User: A tryptophan stands on a loop at this site, beside a run of strands. How does a minibinder fare against this dirigent protein from the grass family?

Target: MEGVRFGDTGVMDDMLTEGPTRASRHVGRAQGTYVTASLPRRDHEEGGGGPAMLLSMNLVLTDYGGSTMAVMGRNDVTEPVRELAVVGGTGRFRMATGYVLWKTNSWKGKSAVFELDP

Starting binder: SFNEDEPKDRIQDENEKQKKRYKRLIRKLLKEIEKRFGKDEKDVIEIKKLAEEVIENADSMILQATVAMLQAMKDASAKRILAYLKKLKKNNN

Predicted starting complex, target first:
């Protein structure tokens, strides 16, 4: 039987912008995977309402040379803002922690705001 | 010898194949919704309109999520399916 199964995996290499439009400043790329990782929910269950994915990706940021930020988290595409954890990184982001707020614009554009812990 | 210098083209081809597969599955699930509720019901007409907007515009991630949700909602009311698609559009448009 064909369909999307628990564990189905996609791959992304998407441009990141600072704002919501294609004219917004290009800040880097998000490179990684997304995996269908939630079971269906019934009407009486609260929370996201839709299926969720595990995102695992590197943010490669233009202003930081070869340094990358490693992020991971739950992505529910029905939520207005999706928070991902900064779990580490390379170079300037070695041992980094913090969060990324990320969203889709115009059905496929990606924008992100991040804040690192001191 | 292996050709290790073409991973970019192979990744893009796999994403396009996945997008085509998800679009086909969404259309199949829409036909099942029509059979369940009647193609002329107000909510079904709007479900089809929103789902076609997703098919025409969404990336593979949103397409995959849409297939998964419509499959999970095979016992749901048309009103609940419509509410999902409205929320999806609101937060990805």
């Amino acid at each position: 039987m064909e369909g999307v199964r628990f564990g189905d995996t996609g791959v992304m290499d998407d441009m990141l912008t600072e704002g919501p439009t294609r004219a917004s400043r290009h800040v880097g790329r998000a490179q990684g995977t997304y995996v269908t990782a939630s079971l269906p929910r019934r009407d009486h269950e609260e929370g996201g309402g839709g299926p969720a994915m595990l995102l695992s990706m590197n943010l490669v940021l233009t202003d930081y040379g070869g340094s990358t930020m490693a992020v991971m988290g739950r992505n529910d595409v029905t939520e207005p803002v999706r928070e991902l954890a900064v779990v580490g990184g390379t170079g300037r982001f070695r041992m980094a922690t913090g969060y990324v707020l990320w969203k889709t614009n115009s059905w496929k554009g990606k924008s992100a705001v991040f804040e690192l812990d001191p | 010898s292996f050709n290790e210098d073409e991973p970019k083209d192979r990744i893009q081809d796999e994403n396009e194949k996945q997008k085509k597969r998800y679009k086909r599955l969404i259309r199949k699930l829409l036909k099942e919704i029509e059979k369940r509720f009647g193609k002329d019901e107000k909510d079904v007409i709007e479900i089809k309109k929103l789902a076609e907007e997703v098919i025409e515009n969404a990336d593979s991630m949103i397409l995959q999520a849409t297939v998964a949700m419509l499959q999970a909602m095979k016992d749901a009311s048309a009103k609940r399916i419509l509410a999902y698609l409205k929320k999806l559009k609101k937060n990805n448009n």

Expert: All structures and outcomes here are computed, not measured. That tryptophan is the target's Trp107, and binder helices 2, 3 and 4 gather around it. Each variant makes replacements in the incumbent, the best binder so far.

User: What happens with Val54 to Phe and Ala68 to Leu?

Expert: The variant ranks lower. Phe54, in helix 2, keeps valine's contact with target Trp107, while Leu68, in helix 3, adds target Thr36 to Val4 and Pro51. Binder Glu53 and Asp59 lose hydrogen bonds to Trp107, so the added bulk may disturb the fit.

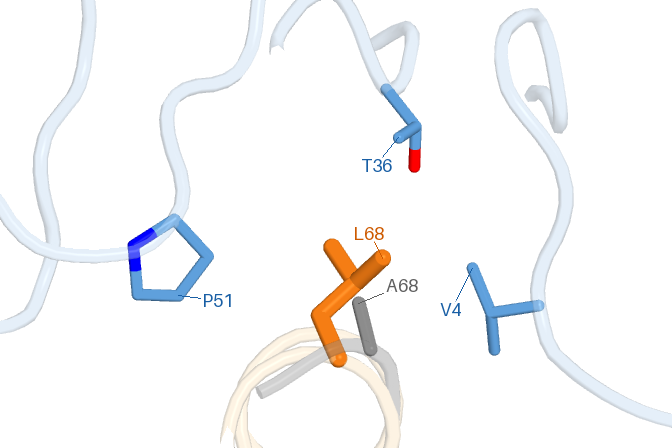
Ala68 to Leu near target Val4, Thr36 and Pro51, with the old side chain gray, the new orange and target residues blue. In every panel, a dashed line is a polar contact in that particular model; only those that persist from model to model count as bonds in the text.

User: And Asn92 to Gln with Asn93 to Gly?

Expert: Predicted binding is weaker. Asn92, in helix 4, hydrogen-bonds with target Val77, Arg82, Ser106 and Trp107; glutamine merely rests against Trp107. Terminal Asn93 has little contact to lose, so the longer amide probably misfits this polar network.

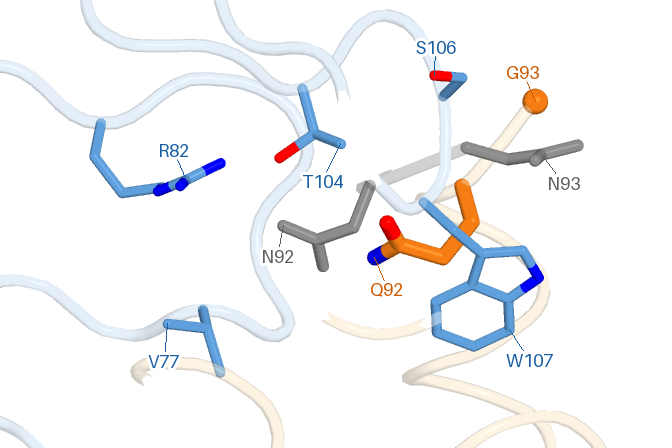
Asn92 to Gln and Asn93 to Gly near target Val77, Arg82 and Trp107.

User: Asn57 to Phe and Asp59 to Met?

Expert: This pair ranks far lower. Asn57 lies against target Trp107, and Asp59, in the following loop, forms a salt bridge with target Lys110. The variant has no reliable placement, so its contacts cannot reveal the cause.

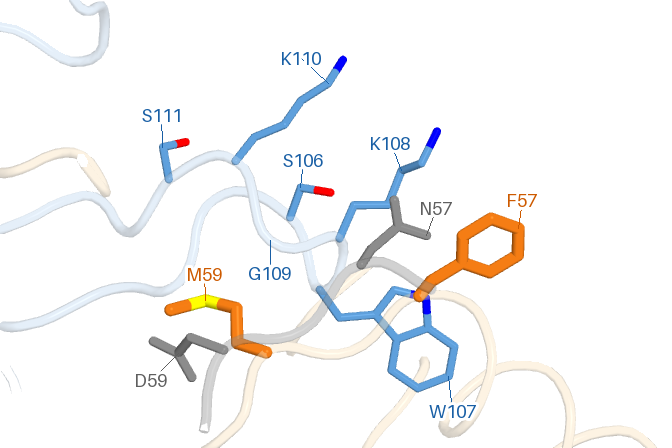
Asn57 to Phe and Asp59 to Met near target Trp107, Lys108 and Lys110.

User: What about Asn91 to Tyr with Asn92 to Glu?

Expert: It underperforms badly in silico, with no dependable binding arrangement. Asn91 normally hydrogen-bonds to the backbone of target Thr78, next to Asn92's network. A bulky ring and an acid may suit those backbone partners poorly.

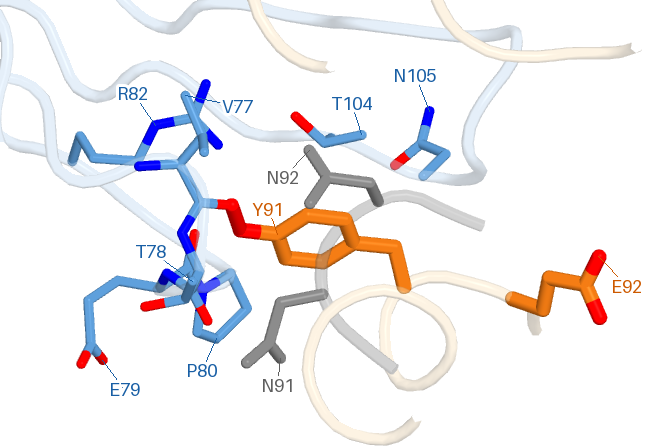
Asn91 to Tyr and Asn92 to Glu near target Val77, Thr78 and Arg82.

User: Asn57 to Lys and Ala76 to Arg?

Expert: The variant ranks higher and becomes the incumbent. Lys57 still lies against target Trp107. Loop residue 76, previously without a steady partner, now meets target Arg42 despite their like charges. Binder Met69 and Arg80 also reach target Pro40 and Arg41, so engaging that loop may help.

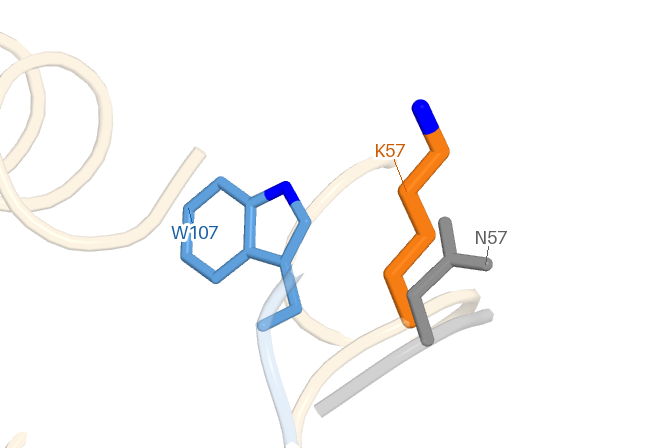
Asn57 to Lys beside target Trp107.

User: How do Asn15 to Phe and Ala65 to Lys fare?

Expert: They rank lower, leaving the incumbent in place. Loop position 15 only grazes target Val11 either way. Lys65, in helix 3, turns a marginal contact into a salt bridge with target Asp76 and backbone hydrogen bonds to Gly49 and Pro51. However, the binder shifts, perhaps to accommodate the long side chain.

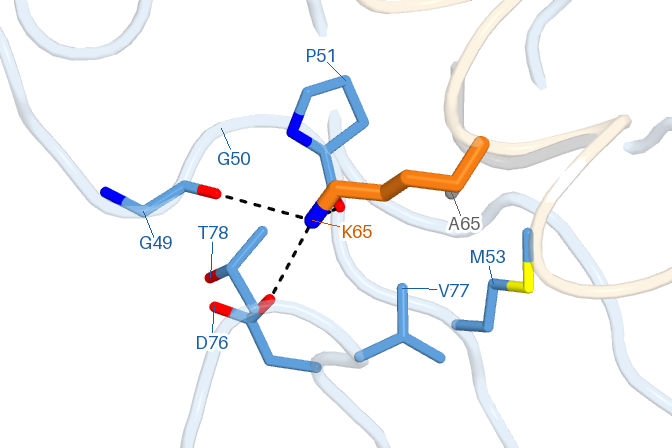
Ala65 to Lys near target Gly49, Pro51 and Asp76.

User: Ile11 to Arg and Lys87 to Ser?

Expert: Predicted binding is much weaker. In the binder's strand, Arg11 turns isoleucine's packing on target Asp13 into a salt bridge too, but sits near the like-charged target Arg29. Ser87, in helix 4, forfeits lysine's salt bridge with target Glu79. The pose moves, and either replacement could be responsible.

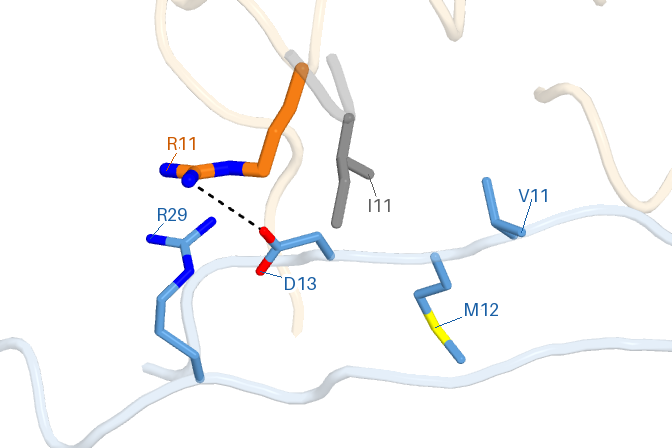
Ile11 to Arg near target Asp13 and Arg29.

User: Asp9 to Tyr with Ala65 to Ser?

Expert: This one outperforms in silico and takes over as incumbent. Asp9 has no steady contact, whereas Tyr9 packs against target Glu18, Val27 and Phe114 and pairs its backbone with Ala112. Ser65 stays marginal, like alanine. The pose shifts, and binder Arg10 pairs with target Thr17. The ring plausibly anchors the strand, though no variant isolates it.

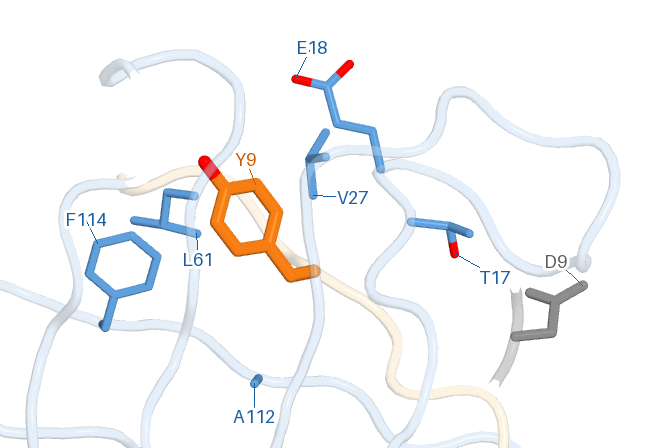
Asp9 to Tyr near target Val27, Ala112 and Phe114, with the old binder laid onto the new pose.

User: Arg10 to Tyr alone?

Expert: The ranking is essentially unchanged, so arginine stays. Tyrosine loses a hydrogen bond to target Ser111 but keeps the backbone pairing with Thr17 and the packing on Gly19 and Pro20, which may matter more.

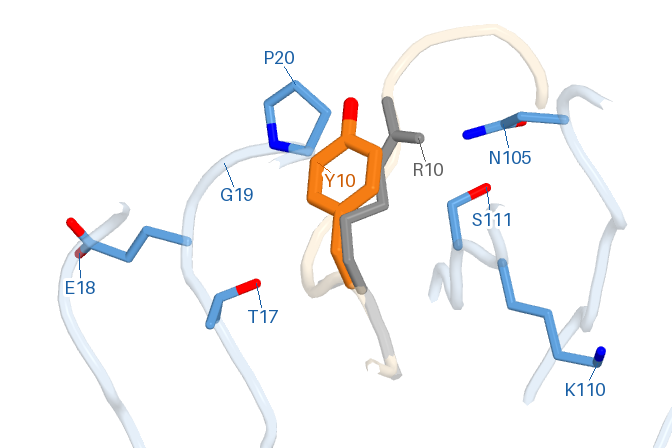
Arg10 to Tyr near target Thr17, Pro20 and Ser111.

User: And Pro7 to Ala?

Expert: Predicted binding is stronger, making this the incumbent. Just before the binder's strand, proline only brushes target Ala112 to Phe114, while alanine settles against Ser111. Binder Glu4 gains hydrogen bonds to target Asn105 and Ser111, and binder Phe2 reaches Val81. Removing proline's rigid ring probably lets this tail lie more closely.

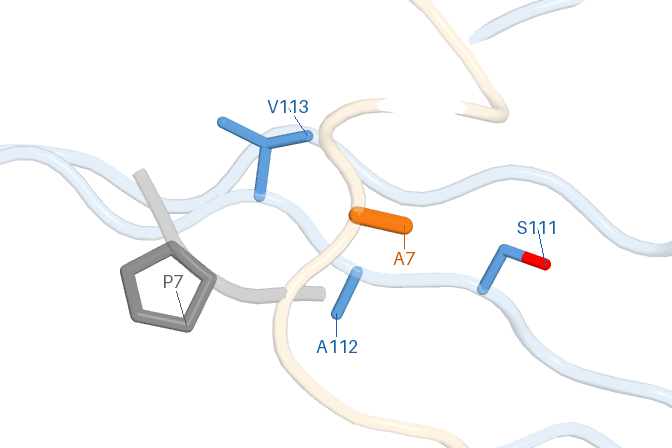
Pro7 to Ala near target Ser111, Ala112 and Val113, with the old binder laid onto the new pose.

User: Arg10 to Tyr together with Asp43 to Glu?

Expert: It ranks level with the incumbent, which stays. Tyr10 again preserves the pairing with target Thr17, and neither acid at position 43, in helix 2, engages the target.

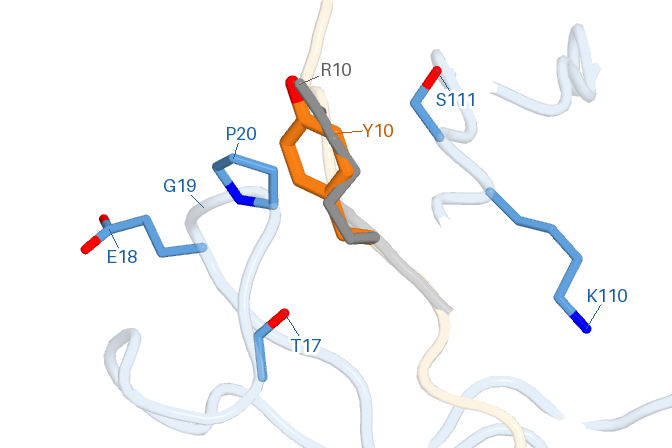
Arg10 to Tyr near target Thr17, Glu18 and Pro20.

User: Arg10 to Tyr with Asp75 to Gly?

Expert: Predicted binding is about the same, and neither is kept. Tyr10 leaves target Ser111 but holds Thr17, while loop position 75 has no lasting target contact before or after.

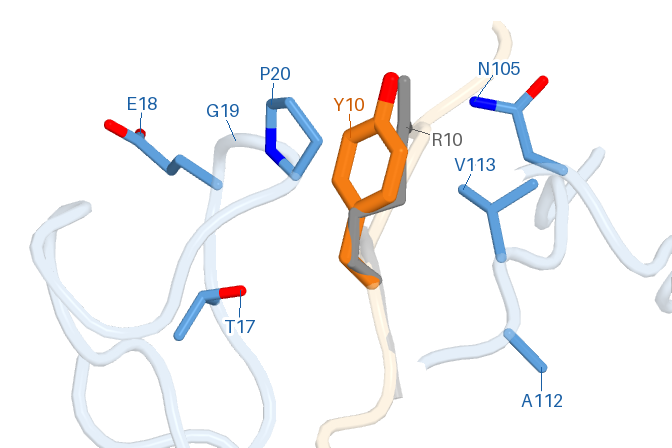
Arg10 to Tyr near target Thr17, Gly19 and Pro20.

User: Phe2 to Tyr and Met73 to Leu?

Expert: The variant ranks far lower. Phe2 lies across target Val81, Leu101, Lys103, Ser111 and Val113; tyrosine keeps only Leu101 of these and adds Tyr99. Leu73, in helix 3, loses methionine's contact with target Pro40. The added hydroxyl or the shorter reach could each be costly.

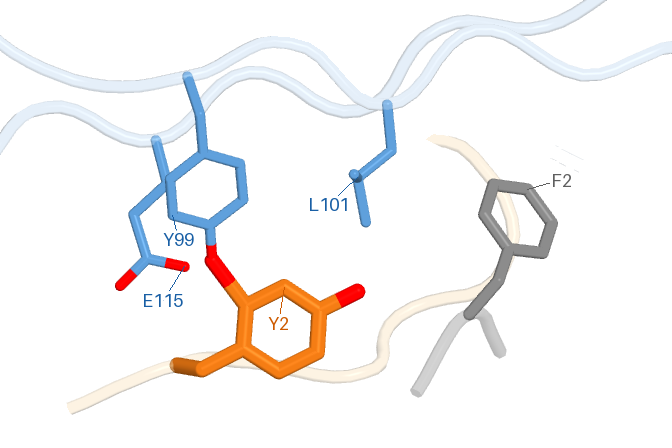
Phe2 to Tyr near target Tyr99 and Leu101, with the old binder laid onto the new pose.

User: Gln12 to Ser and Asp59 to Glu?

Expert: It underperforms in silico. Ser12 keeps the strand's backbone pairing with target Met15 but loses glutamine's hydrogen bonds to Thr17 and Pro20. Glu59 retains the salt bridge with target Lys110 and adds a hydrogen bond to Thr104, so the short serine is the likelier cause.

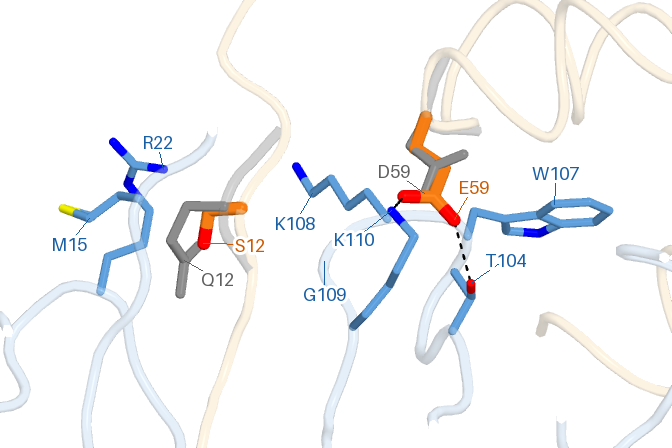
Gln12 to Ser and Asp59 to Glu near target Met15, Arg22, Thr104 and Lys110.

User: Tyr9 to Gln with Val67 to Lys?

Expert: Predicted binding is far weaker, and the pose becomes uncertain. Glutamine removes the ring from target Val27, Leu61 and Phe114. Lysine puts a positive charge in helix 3 where valine touches target Arg5. Both could plausibly hurt.

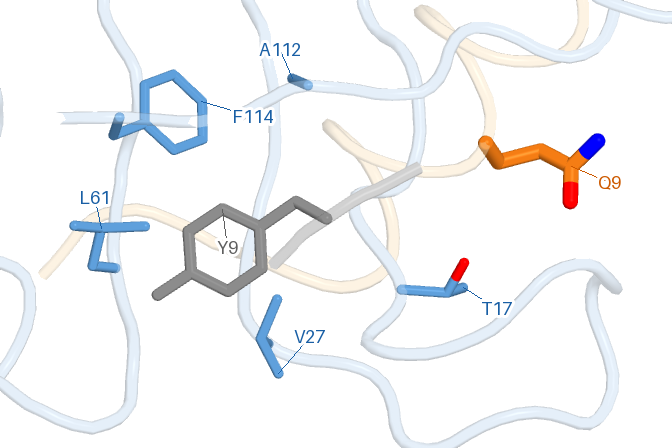
Tyr9 to Gln near target Val27, Leu61 and Phe114, with the variant laid onto the earlier design's pose.

User: Asp59 to Pro and Arg76 to Phe?

Expert: The ranking hardly moves, and the incumbent stays. Pro59 gives up the salt bridge with target Lys110 and the backbone bond with Trp107. Phe76 still packs against target Arg42, without the like charge. Either the effects cancel or neither matters much.

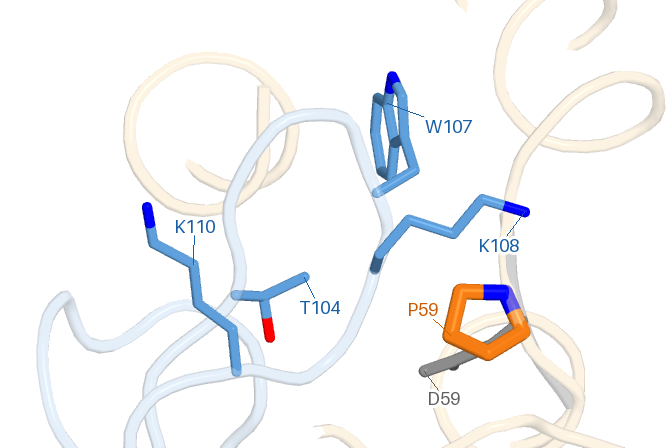
Asp59 to Pro near target Trp107, Lys108 and Lys110.

User: Which design is best overall?

Expert: The one combining Pro7 to Ala, Asp9 to Tyr, Asn57 to Lys, Ala65 to Ser and Ala76 to Arg. It ranks far higher than the start, with a confidently predicted interface.

Final binder: SFNEDEAKYRIQDENEKQKKRYKRLIRKLLKEIEKRFGKDEKDVIEIKKLAEEVIEKADSMILQSTVAMLQAMKDRSAKRILAYLKKLKKNNN

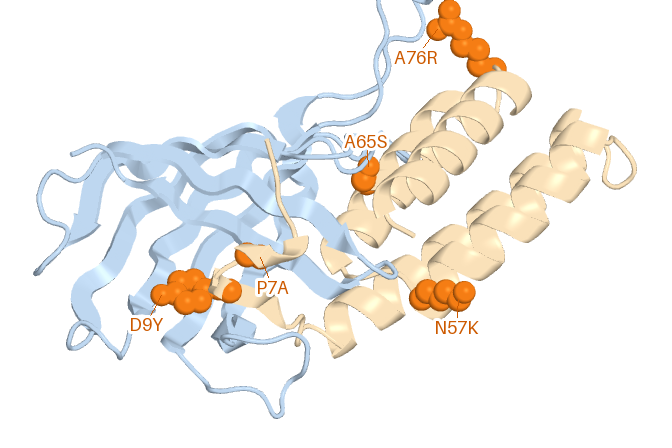
The whole final complex, target pale blue and binder pale orange, with side chains that differ from the start as orange spheres.

User: What does this target want from a binder?

Expert: The predictions favor a binder strand paired with target Met15, Thr17, Lys110 and Ala112. It carries an aromatic at 9 for the target's hydrophobic Val27, Leu61 and Phe114, isoleucine at 11 against Leu16 and Trp102, and glutamine at 12 for hydrogen bonding. Position 10 accepts arginine or tyrosine, and the preceding tail does best with alanine at 7 and phenylalanine at 2.

They also favor surrounding target Trp107 with binder Val54, Lys57, Ile62 and Leu88, backed by the short amides of Asn91 and Asn92. Binder Met61 and Gln64 cover target Tyr34 and Met53, while Met73 and a large residue at 76 meet Pro40 and Arg42.

The predictions argue against proline at 7, bulk at 65 or 68, positive charge at 11 or 67, and replacing Asn92. Except for position 7, those cautions rest on paired replacements and remain inferences.